User: The target is Archease, from bacteria.
Target sequence: MEKKYEVLPTTADVGLIAYGEDLITLFKNAAEGMFDLVAEMENVKPEKEEIVDITSPNLEELLVAWLNEMILLFDARWFLAKEYDITELSEKHLKAVVKGETYNAERHAIKTGIKGATYHKLEVKKMDGLWRAQVIFDV
Starting minibinder: NDDDELEKLIEAMIKIGKIILKLFMKIKGIDDDDYEFKEFSMDYFKRVAKTYLEGLFERGLNNDEKLLKAIIKILEFFLRMLEDYYEYRKEKQ

A model of the two together, with the target as the first chain:
């Protein structure tokens, strides 16, 4: 796998294309790519844990729910997610242990404020053995 | 005590979320038996409400101003999701 994610050029919002050889890798790379938009992640340490357990009607909606859960943890608890241990992943359910730390203004730099992951032009598909997801964020 | 207040506030928010969802579905003409829309939307609302309120109490709820701001954010997240999700479901049909 040469590329984990890339920024999707848009004129009004920010987008991301994530890749993975399997769904667990795809979801990890999507979250990692999103946080690289949110903050400079180099100095974030995986010292605090958060538990994620979410259910969704299908895979596309599950990806948006996953990313919105990460956004929610940051906005509500100032949690910068660094490492992802996805222990269960199906088309309708995800369990993970997420490791990171609380935002510290003296150590962490914020880049882009993301209000939410949206369903706009949402895609999750597998092509030639590679999963690809496209997500547009509301900023 | 704080744990009782947190639980009561979460329960109150869930009741509010149910009312908002019911009204949204009626306005948009979404069938009352669309259980996927209802369950996903309420599960989302519950997670948002719990996460914001638990986070607020963890940091020490200092005044009514911070509580009101959290309630406003919970409702903003919910309403944004509801509209976006409705449009998504409509486009898939």
């Amino acid at each position: 796998m040469e590329k984990k994610y890339e920024v999707l050029p848009t004129t009004a919002d920010v987008g991301l294309i994530a890749y993975g050889e399997d769904l667990i890798t795809l979801f990890k790379n999507a979250a990692e790519g999103m946080f690289d938009l949110v903050a400079e992640m180099e100095n974030v340490k995986p010292e605090k844990e958060e538990i994620v357990d979410i259910t969704s009607p299908n895979l596309e909606e599950l990806l948006v729910a996953w990313l919105n859960e990460m956004i929610l943890l940051f906005d509500a608890r100032w949690f910068l997610a660094k490492e992802y241990d996805i222990t269960e992943l199906s088309e309708k359910h995800l369990k993970a242990v997420v490791k990171g730390e609380t935002y510290n203004a003296e150590r962490h730099a914020i880049k882009t404020g993301i209000k939410g992951a949206t369903y706009h032009k949402l895609e999750v598909k597998k092509m030639d053995g590679l999963w690809r997801a496209q997500v547009i964020f509301d900023v | 005590n704080d744990d009782d207040e947190l639980e009561k506030l979460i329960e109150a928010m869930i009741k509010i979320g149910k009312i908002i969802l019911k009204l949204f579905m009626k306005i948009k003409g979404i069938d009352d038996d669309d259980y996927e829309f209802k369950e996903f939307s309420m599960d989302y609302f519950k997670r948002v409400a719990k996460t914001y309120l638990e986070g607020l109490f963890e940091r020490g709820l200092n005044n009514d101003e911070k509580l009101l701001k959290a309630i406003i954010k919970i409702l903003e997240f919910f309403l944004r999701m509801l509209e976006d999700y409705y449009e998504y479901r409509k486009e898939k049909q």
Every structure and every outcome discussed here is computed; nothing has been measured at the bench. The first candidate is F40→V, in helix 2 of the binder. What happens?

Model: The modelled interface improves by a large margin, so F40→V is carried forward. In the starting design, the binder's F40 lies against S56, P57 and A65 of the target. V40 keeps only the P57 contact, while the binder's R80 newly touches the target's K115 and F77 lets go of I71. A likely reading is that a compact nonpolar side chain is enough to cover P57, and that the bulk of phenylalanine isn't needed.

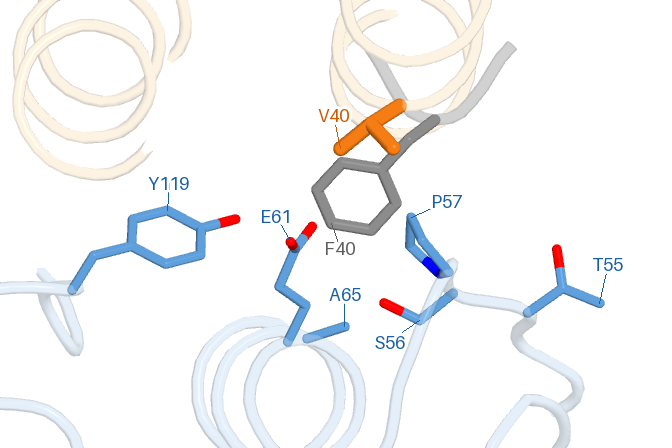
Close-up of F40→V, with the old side chain in gray, the new one in orange and target residues T55, S56, P57, E61, A65 and Y119 in blue. The close-ups each come from a single predicted structure, whose polar contacts are dashed; a bond that most other predictions lack is treated as absent in the text.

User: With V40 in the working design, take D84→S in helix 3. How does it do?

Model: Predicted binding is weaker, and D84 stays. That aspartate touches T118 and Y119 on the target, and its side chain hydrogen-bonds to the backbone of Y119. S84 keeps the hydrogen bond and the Y119 contact but no longer reaches T118. R80 and M81 of the binder pick up contacts with D138 and Y119, without rescuing the result. Serine is smaller and uncharged, which probably makes it a poorer partner for this loop.

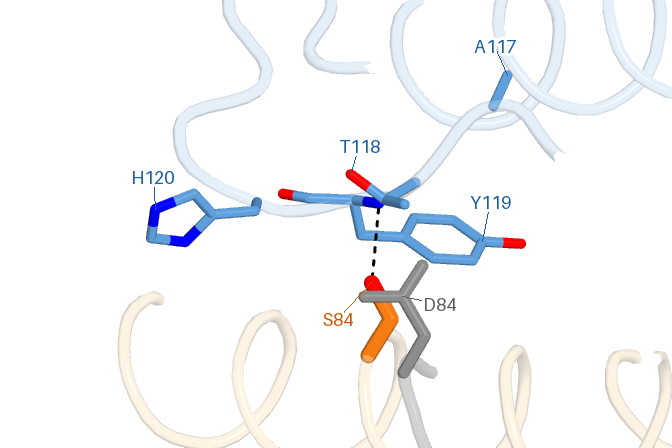
Close-up of D84→S with target residues A117, T118, Y119 and H120.

User: Next is E36→F, in helix 2.

Model: This substitution is predicted to be very harmful, so E36 remains. E36 rests against the target's P57 with its negative charge uncomfortably near E61, another acid. F36 still covers P57 and removes that clash of charges, so the listed contacts don't explain the loss. The size of the phenylalanine ring may be the problem.

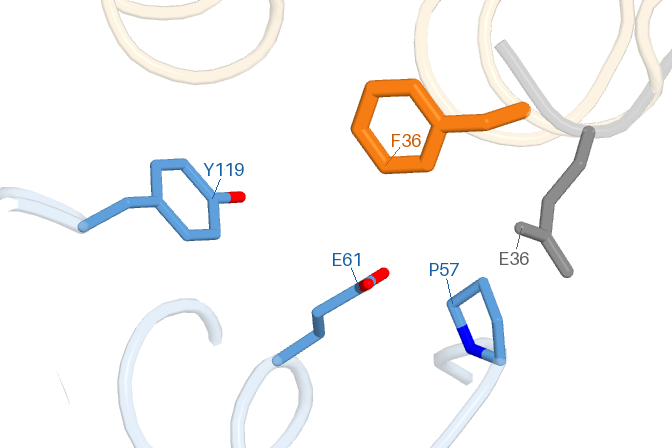
Close-up of E36→F with target residues P57, E61 and Y119.

User: Now a pair: R59→K in helix 2 and Y85→R in helix 3. Does the prediction move?

Model: Hardly at all: the pair is predicted to be harmless, and with no gain to show for it, the working design is unchanged. R59 only grazes A76 and W78 of the target, and K59 only grazes W78. Y85 hydrogen-bonds to E61 and touches both E61 and Y119; R85 replaces the hydrogen bond with a salt bridge to E61 and still touches Y119. Arginine's positive charge suits an acidic partner, which may be why this exchange is tolerated.

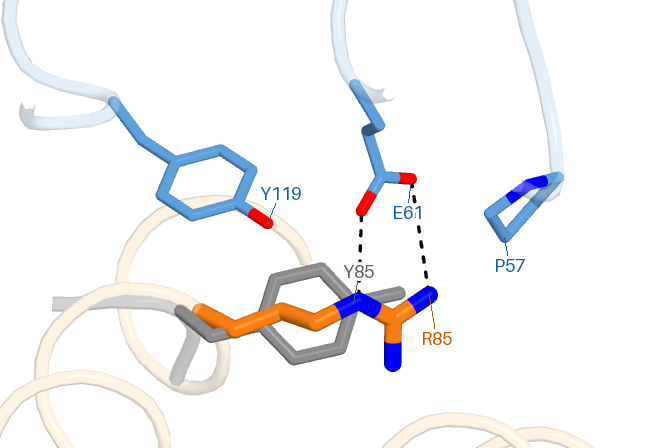
Close-up of Y85→R with target residues P57, E61 and Y119.

User: What about Y88→V, further along helix 3?

Model: The modelled interaction gets much weaker, and Y88 is kept. Y88 hydrogen-bonds to the target's E60 and lies against E61 and Y119. The model can't place V88 reliably, and none of those contacts is retained. Valine has neither a hydroxyl group nor an aromatic ring, so it plausibly can't stand in for tyrosine here.

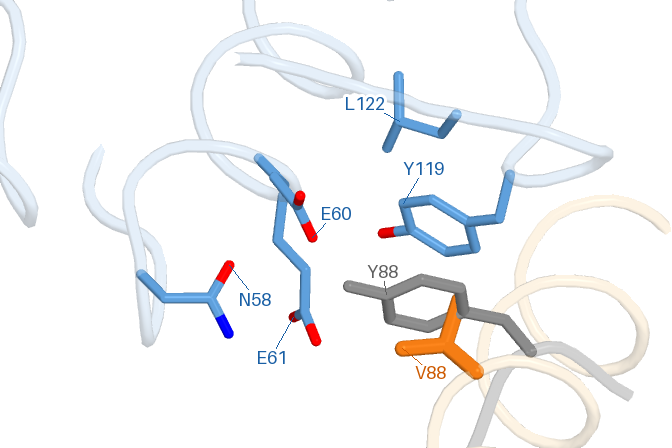
Close-up of Y88→V with target residues N58, E60, E61, Y119 and L122.

User: Another pair, both in helix 2: V40→L and R59→F.

Model: The candidate is predicted to bind more weakly, so both residues stay as they were. L40 covers P57 just as V40 does. F59 gives up the faint touches on A76 and W78 and leans on the target's R77 instead, while the binder's R47 loses its contact with I54. That lost contact may contribute, but the two substitutions were made together and the blame can't be divided between them.

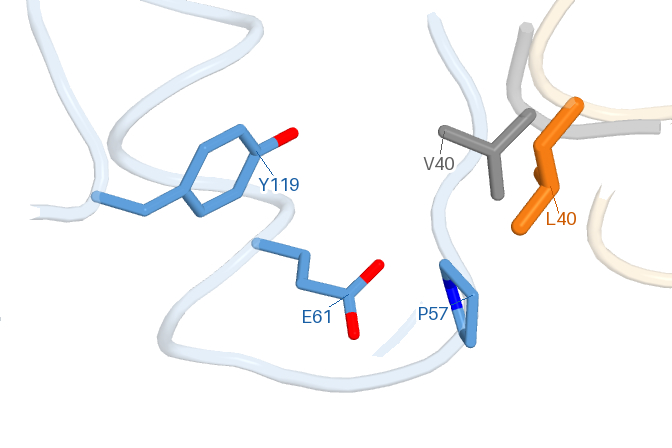
Close-up of V40→L with target residues P57, E61 and Y119.

User: Consider R47→Y, also in helix 2.

Model: The modelled interface deteriorates badly, and R47 stays. R47 touches I54 and forms a salt bridge with E69 on the target. Y47 still hydrogen-bonds to E69 and touches it, but it loses I54. Tyrosine is neutral, so it can't balance the charge on E69, which probably accounts for some of the damage.

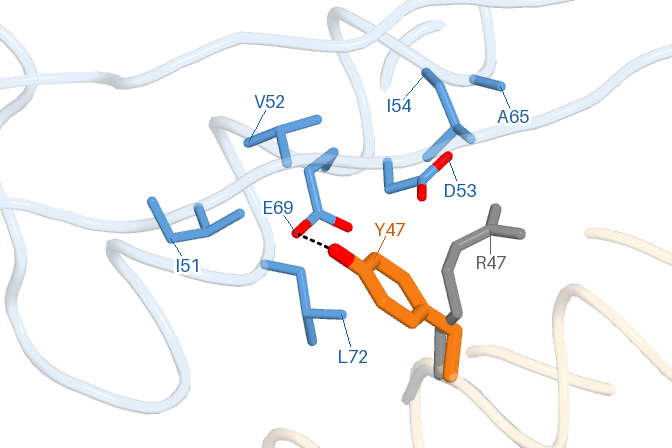
Close-up of R47→Y with target residues I51, V52, D53, I54, A65, E69 and L72.

User: Then E36→W together with V48→F, both in helix 2?

Model: Predicted binding is far weaker, and neither substitution is adopted. W36 covers S56 as well as P57. V48 sits against the target's L72, but F48 leaves it and only brushes K115. Elsewhere the binder's Y44 gains N68 and Y88 gains L122, while R47 loses I54, T51 loses R77 and Y52 loses its hydrogen bond to D75. Two large aromatic side chains may disturb the fit of helix 2, though the pair doesn't show which one matters more.

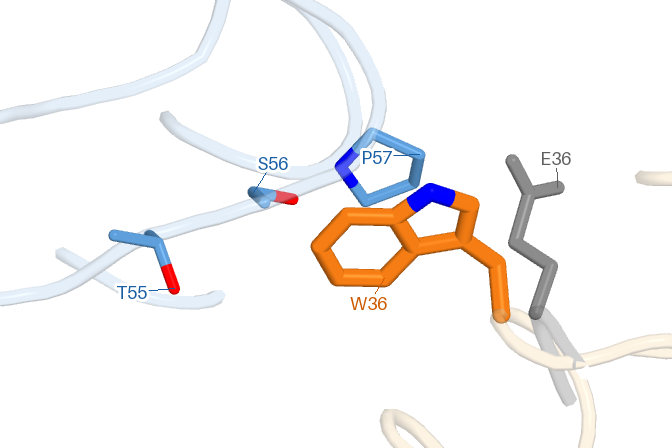
Close-up of E36→W with target residues T55, S56 and P57.

User: The same two positions, now with E36→V and V48→N.

Model: Here the modelled interface improves, and both substitutions join V40 in the working design. V36 covers P57 without placing a negative charge near E61, and N48 still touches L72. R47 gains a hydrogen bond to the backbone of the target's D53, and Y88 gains L122, while T51 loses R77 and F77 loses D75. Relief from the repulsion at E61 is a plausible help, but the pair can't say how much each substitution contributes.

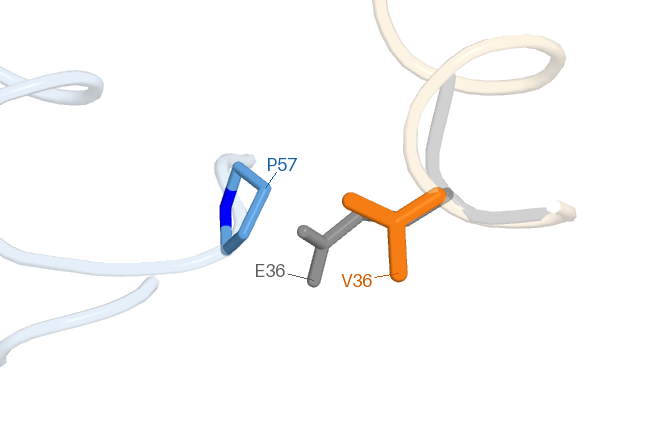
Close-up of E36→V with target residue P57.

User: From that updated design, try E54→P in helix 2 with Y88→F in helix 3.

Model: The pair is predicted to be very harmful and is dropped. E54 forms a salt bridge with the target's R77; Y88 hydrogen-bonds to E60 and touches E61, Y119 and L122. Neither P54 nor F88 is placed with any confidence, and all those contacts go. Proline tends to disrupt helices and phenylalanine lacks tyrosine's hydroxyl, so either could be at fault.

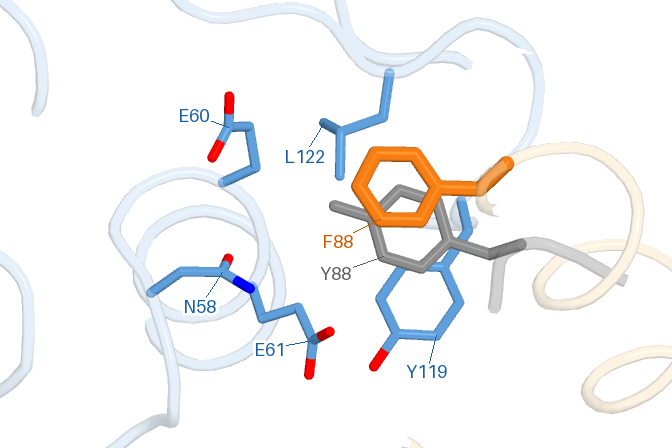
Close-up of Y88→F with target residues N58, E60, E61, Y119 and L122.

User: M81→D, in helix 3?

Model: The candidate is predicted to bind much more weakly, so M81 remains. M81 has only a slight touch on the target's Y119, and D81 has no lasting contact at all. The losses spread: R47 gives up its hydrogen bond to the backbone of D53, N48 leaves L72, and K73 loses its salt bridge with D75. A charged side chain probably sits poorly beside Y119's aromatic ring, though that one small contact hardly explains so large a drop.

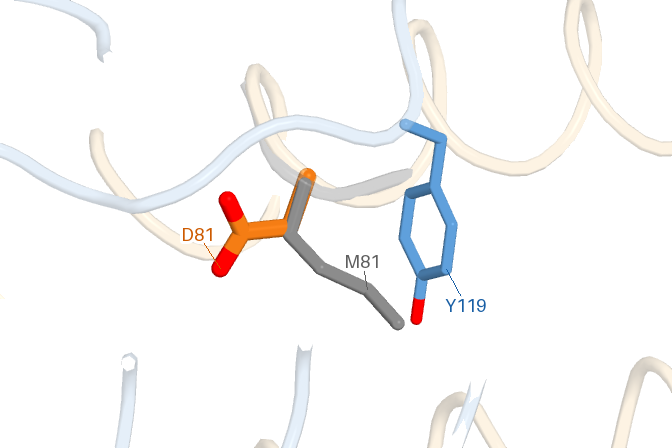
Close-up of M81→D with target residue Y119.

User: How does D84→S fare on the design that now carries V36, V40 and N48?

Model: The modelled interaction gets much weaker, a larger drop than the same substitution caused earlier, and D84 stays. S84 again keeps its hydrogen bond to the backbone of Y119 and again loses T118. This time N48 also leaves L72 and the salt bridge between the binder's K73 and the target's D75 disappears, while Y44 gains N68. Those extra losses may explain the steeper fall.

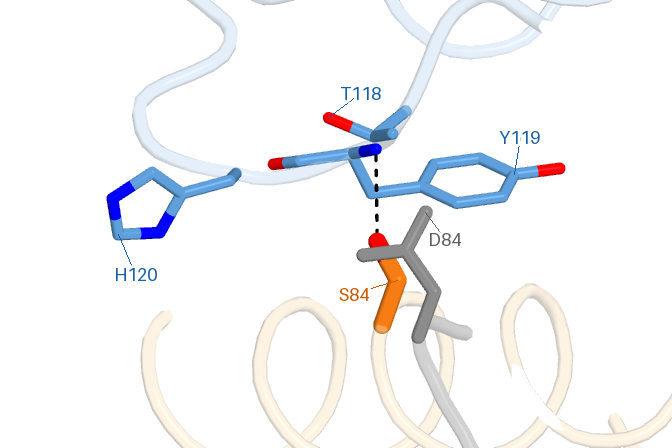
Close-up of D84→S with target residues T118, Y119 and H120.

User: Y85→M, on helix 3?

Model: Predicted binding is much weaker, and Y85 is retained. M85 still touches Y119 but loses both the contact and the hydrogen bond to E61. The binder's R89 forms a salt bridge with E61 instead, yet R47 loses its hydrogen bond to the backbone of D53 and N48 loses L72. Nonpolar methionine has little to offer an acidic residue, a likely part of the cost.

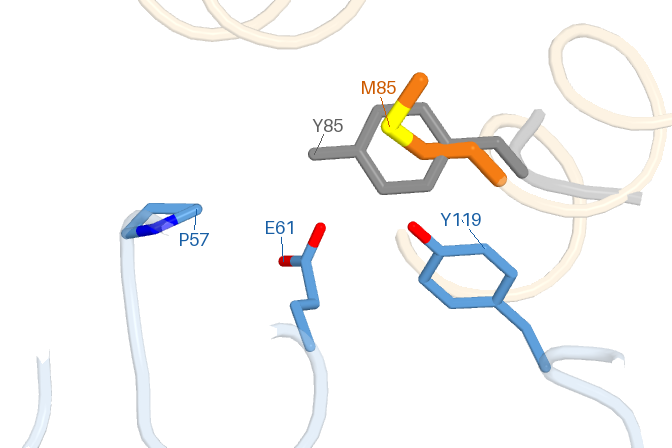
Close-up of Y85→M with target residues P57, E61 and Y119.

User: Now R80→Q and D84→S together, both in helix 3.

Model: The modelled interface deteriorates sharply, and both original residues stay. R80 forms a salt bridge with the target's D138, despite lying near the like-charged K115; Q80 only skims the two. S84 loses T118, as before. M81 gains Y119, but Y52 loses its hydrogen bond to D75 and K73 its salt bridge there. Neutral glutamine can't replace the charge pairing with D138, though its share of the harm can't be separated from that of S84.

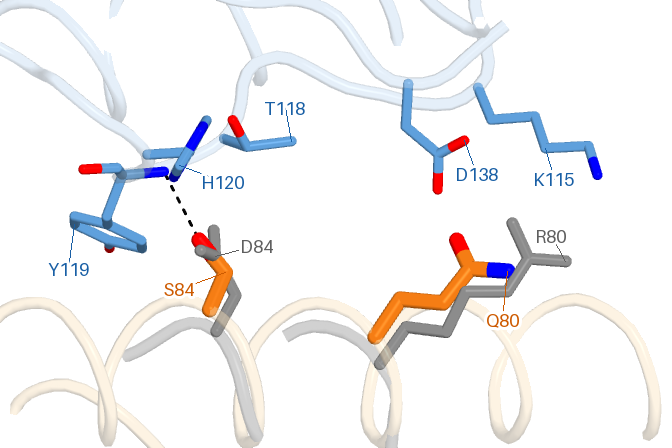
Close-up of R80→Q and D84→S with target residues K115, T118, Y119, H120 and D138.

User: D84→L?

Model: It is predicted to bind more weakly, so the aspartate holds its place. L84 touches both T118 and Y119, but the hydrogen bond to the backbone of Y119 is gone, and Y88 loses L122. Leucine's side chain can't hydrogen-bond, which is the likeliest cost.

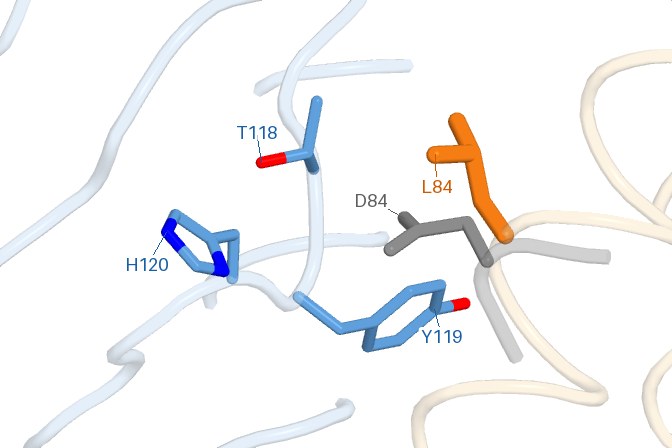
Close-up of D84→L with target residues T118, Y119 and H120.

User: And D84→E, which keeps the negative charge?

Model: This one is predicted to be very harmful, and D84 stays. E84 touches T118 but loses Y119 and the hydrogen bond to its backbone, and its charge now lies close to the target's D138. The longer acid probably suffers from that repulsion.

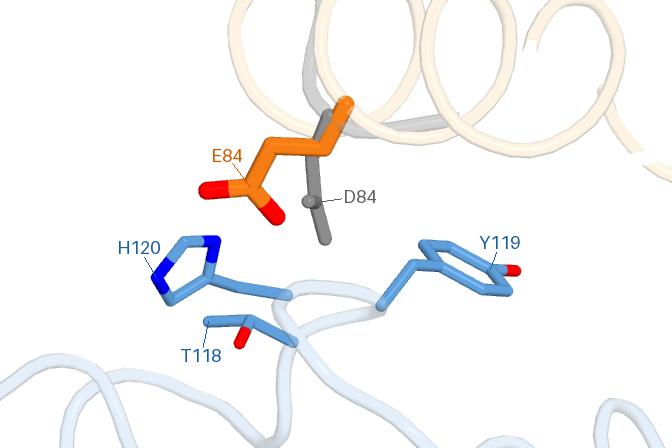
Close-up of D84→E with target residues T118, Y119 and H120.

User: T51→G, in helix 2?

Model: The modelled interaction gets stronger, and G51 is carried forward. T51 rests against the target's L72; G51 merely grazes L72 and A76, and N48 loses L72 too. The contacts don't explain the gain, particularly as glycine usually makes a helix more flexible. Less crowding near L72 is possible, but unproven.

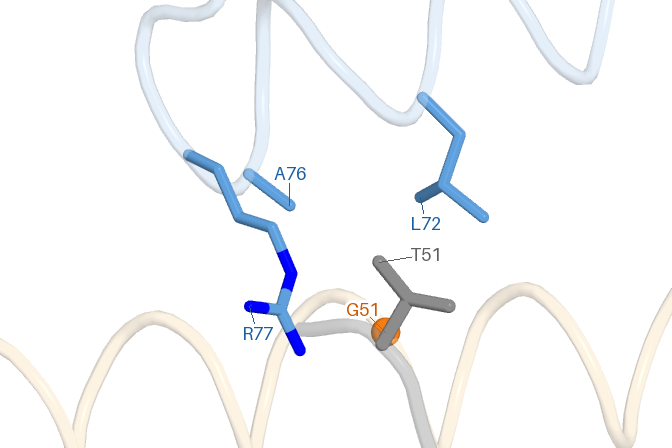
Close-up of T51→G with target residues L72, A76 and R77.

User: Which design is the best overall?

Model: The last working design, which carries E36→V, F40→V, V48→N and T51→G. Its predicted binding is much stronger than the starting design's, and its interface is modelled with confidence.
Final binder: NDDDELEKLIEAMIKIGKIILKLFMKIKGIDDDDYVFKEVSMDYFKRNAKGYLEGLFERGLNNDEKLLKAIIKILEFFLRMLEDYYEYRKEKQ

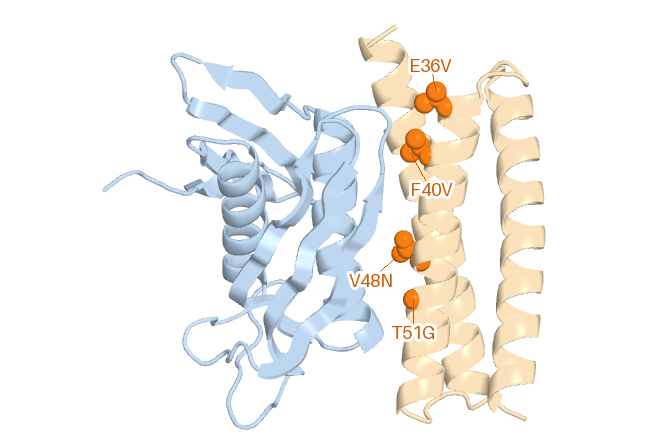
The whole final complex, with the target in pale blue, the binder in pale orange and the side chains that differ from the start as orange spheres.

User: So what does this target want from a binder?

Model: The predictions favor compact nonpolar side chains over P57. V40 does better than phenylalanine, and leucine lost only as part of a pair. At position 36, phenylalanine fails alone and tryptophan fails in a pair, while valine succeeds alongside N48.

The target's acidic patches call for matching partners. R47 should stay to pair with E69. Opposite E61, Y85 works and arginine seems tolerated, but methionine doesn't. Y88 serves E60, E61, Y119 and L122; valine fails there, and phenylalanine was tried only beside a proline. R80 pairs with D138, though its replacement was tested only together with D84→S.

D84 is the clearest case: serine, leucine and glutamate all lose. Only aspartate combines contact with T118 and Y119 with the hydrogen bond to the backbone of Y119. Nearby, a charge at position 81 is best avoided.

Near L72, glycine at position 51 is favored for reasons that remain unclear. K73 with D75, E54 with R77 and K92 with E60 look like useful salt bridges in the model, but no substitution tests any of them alone.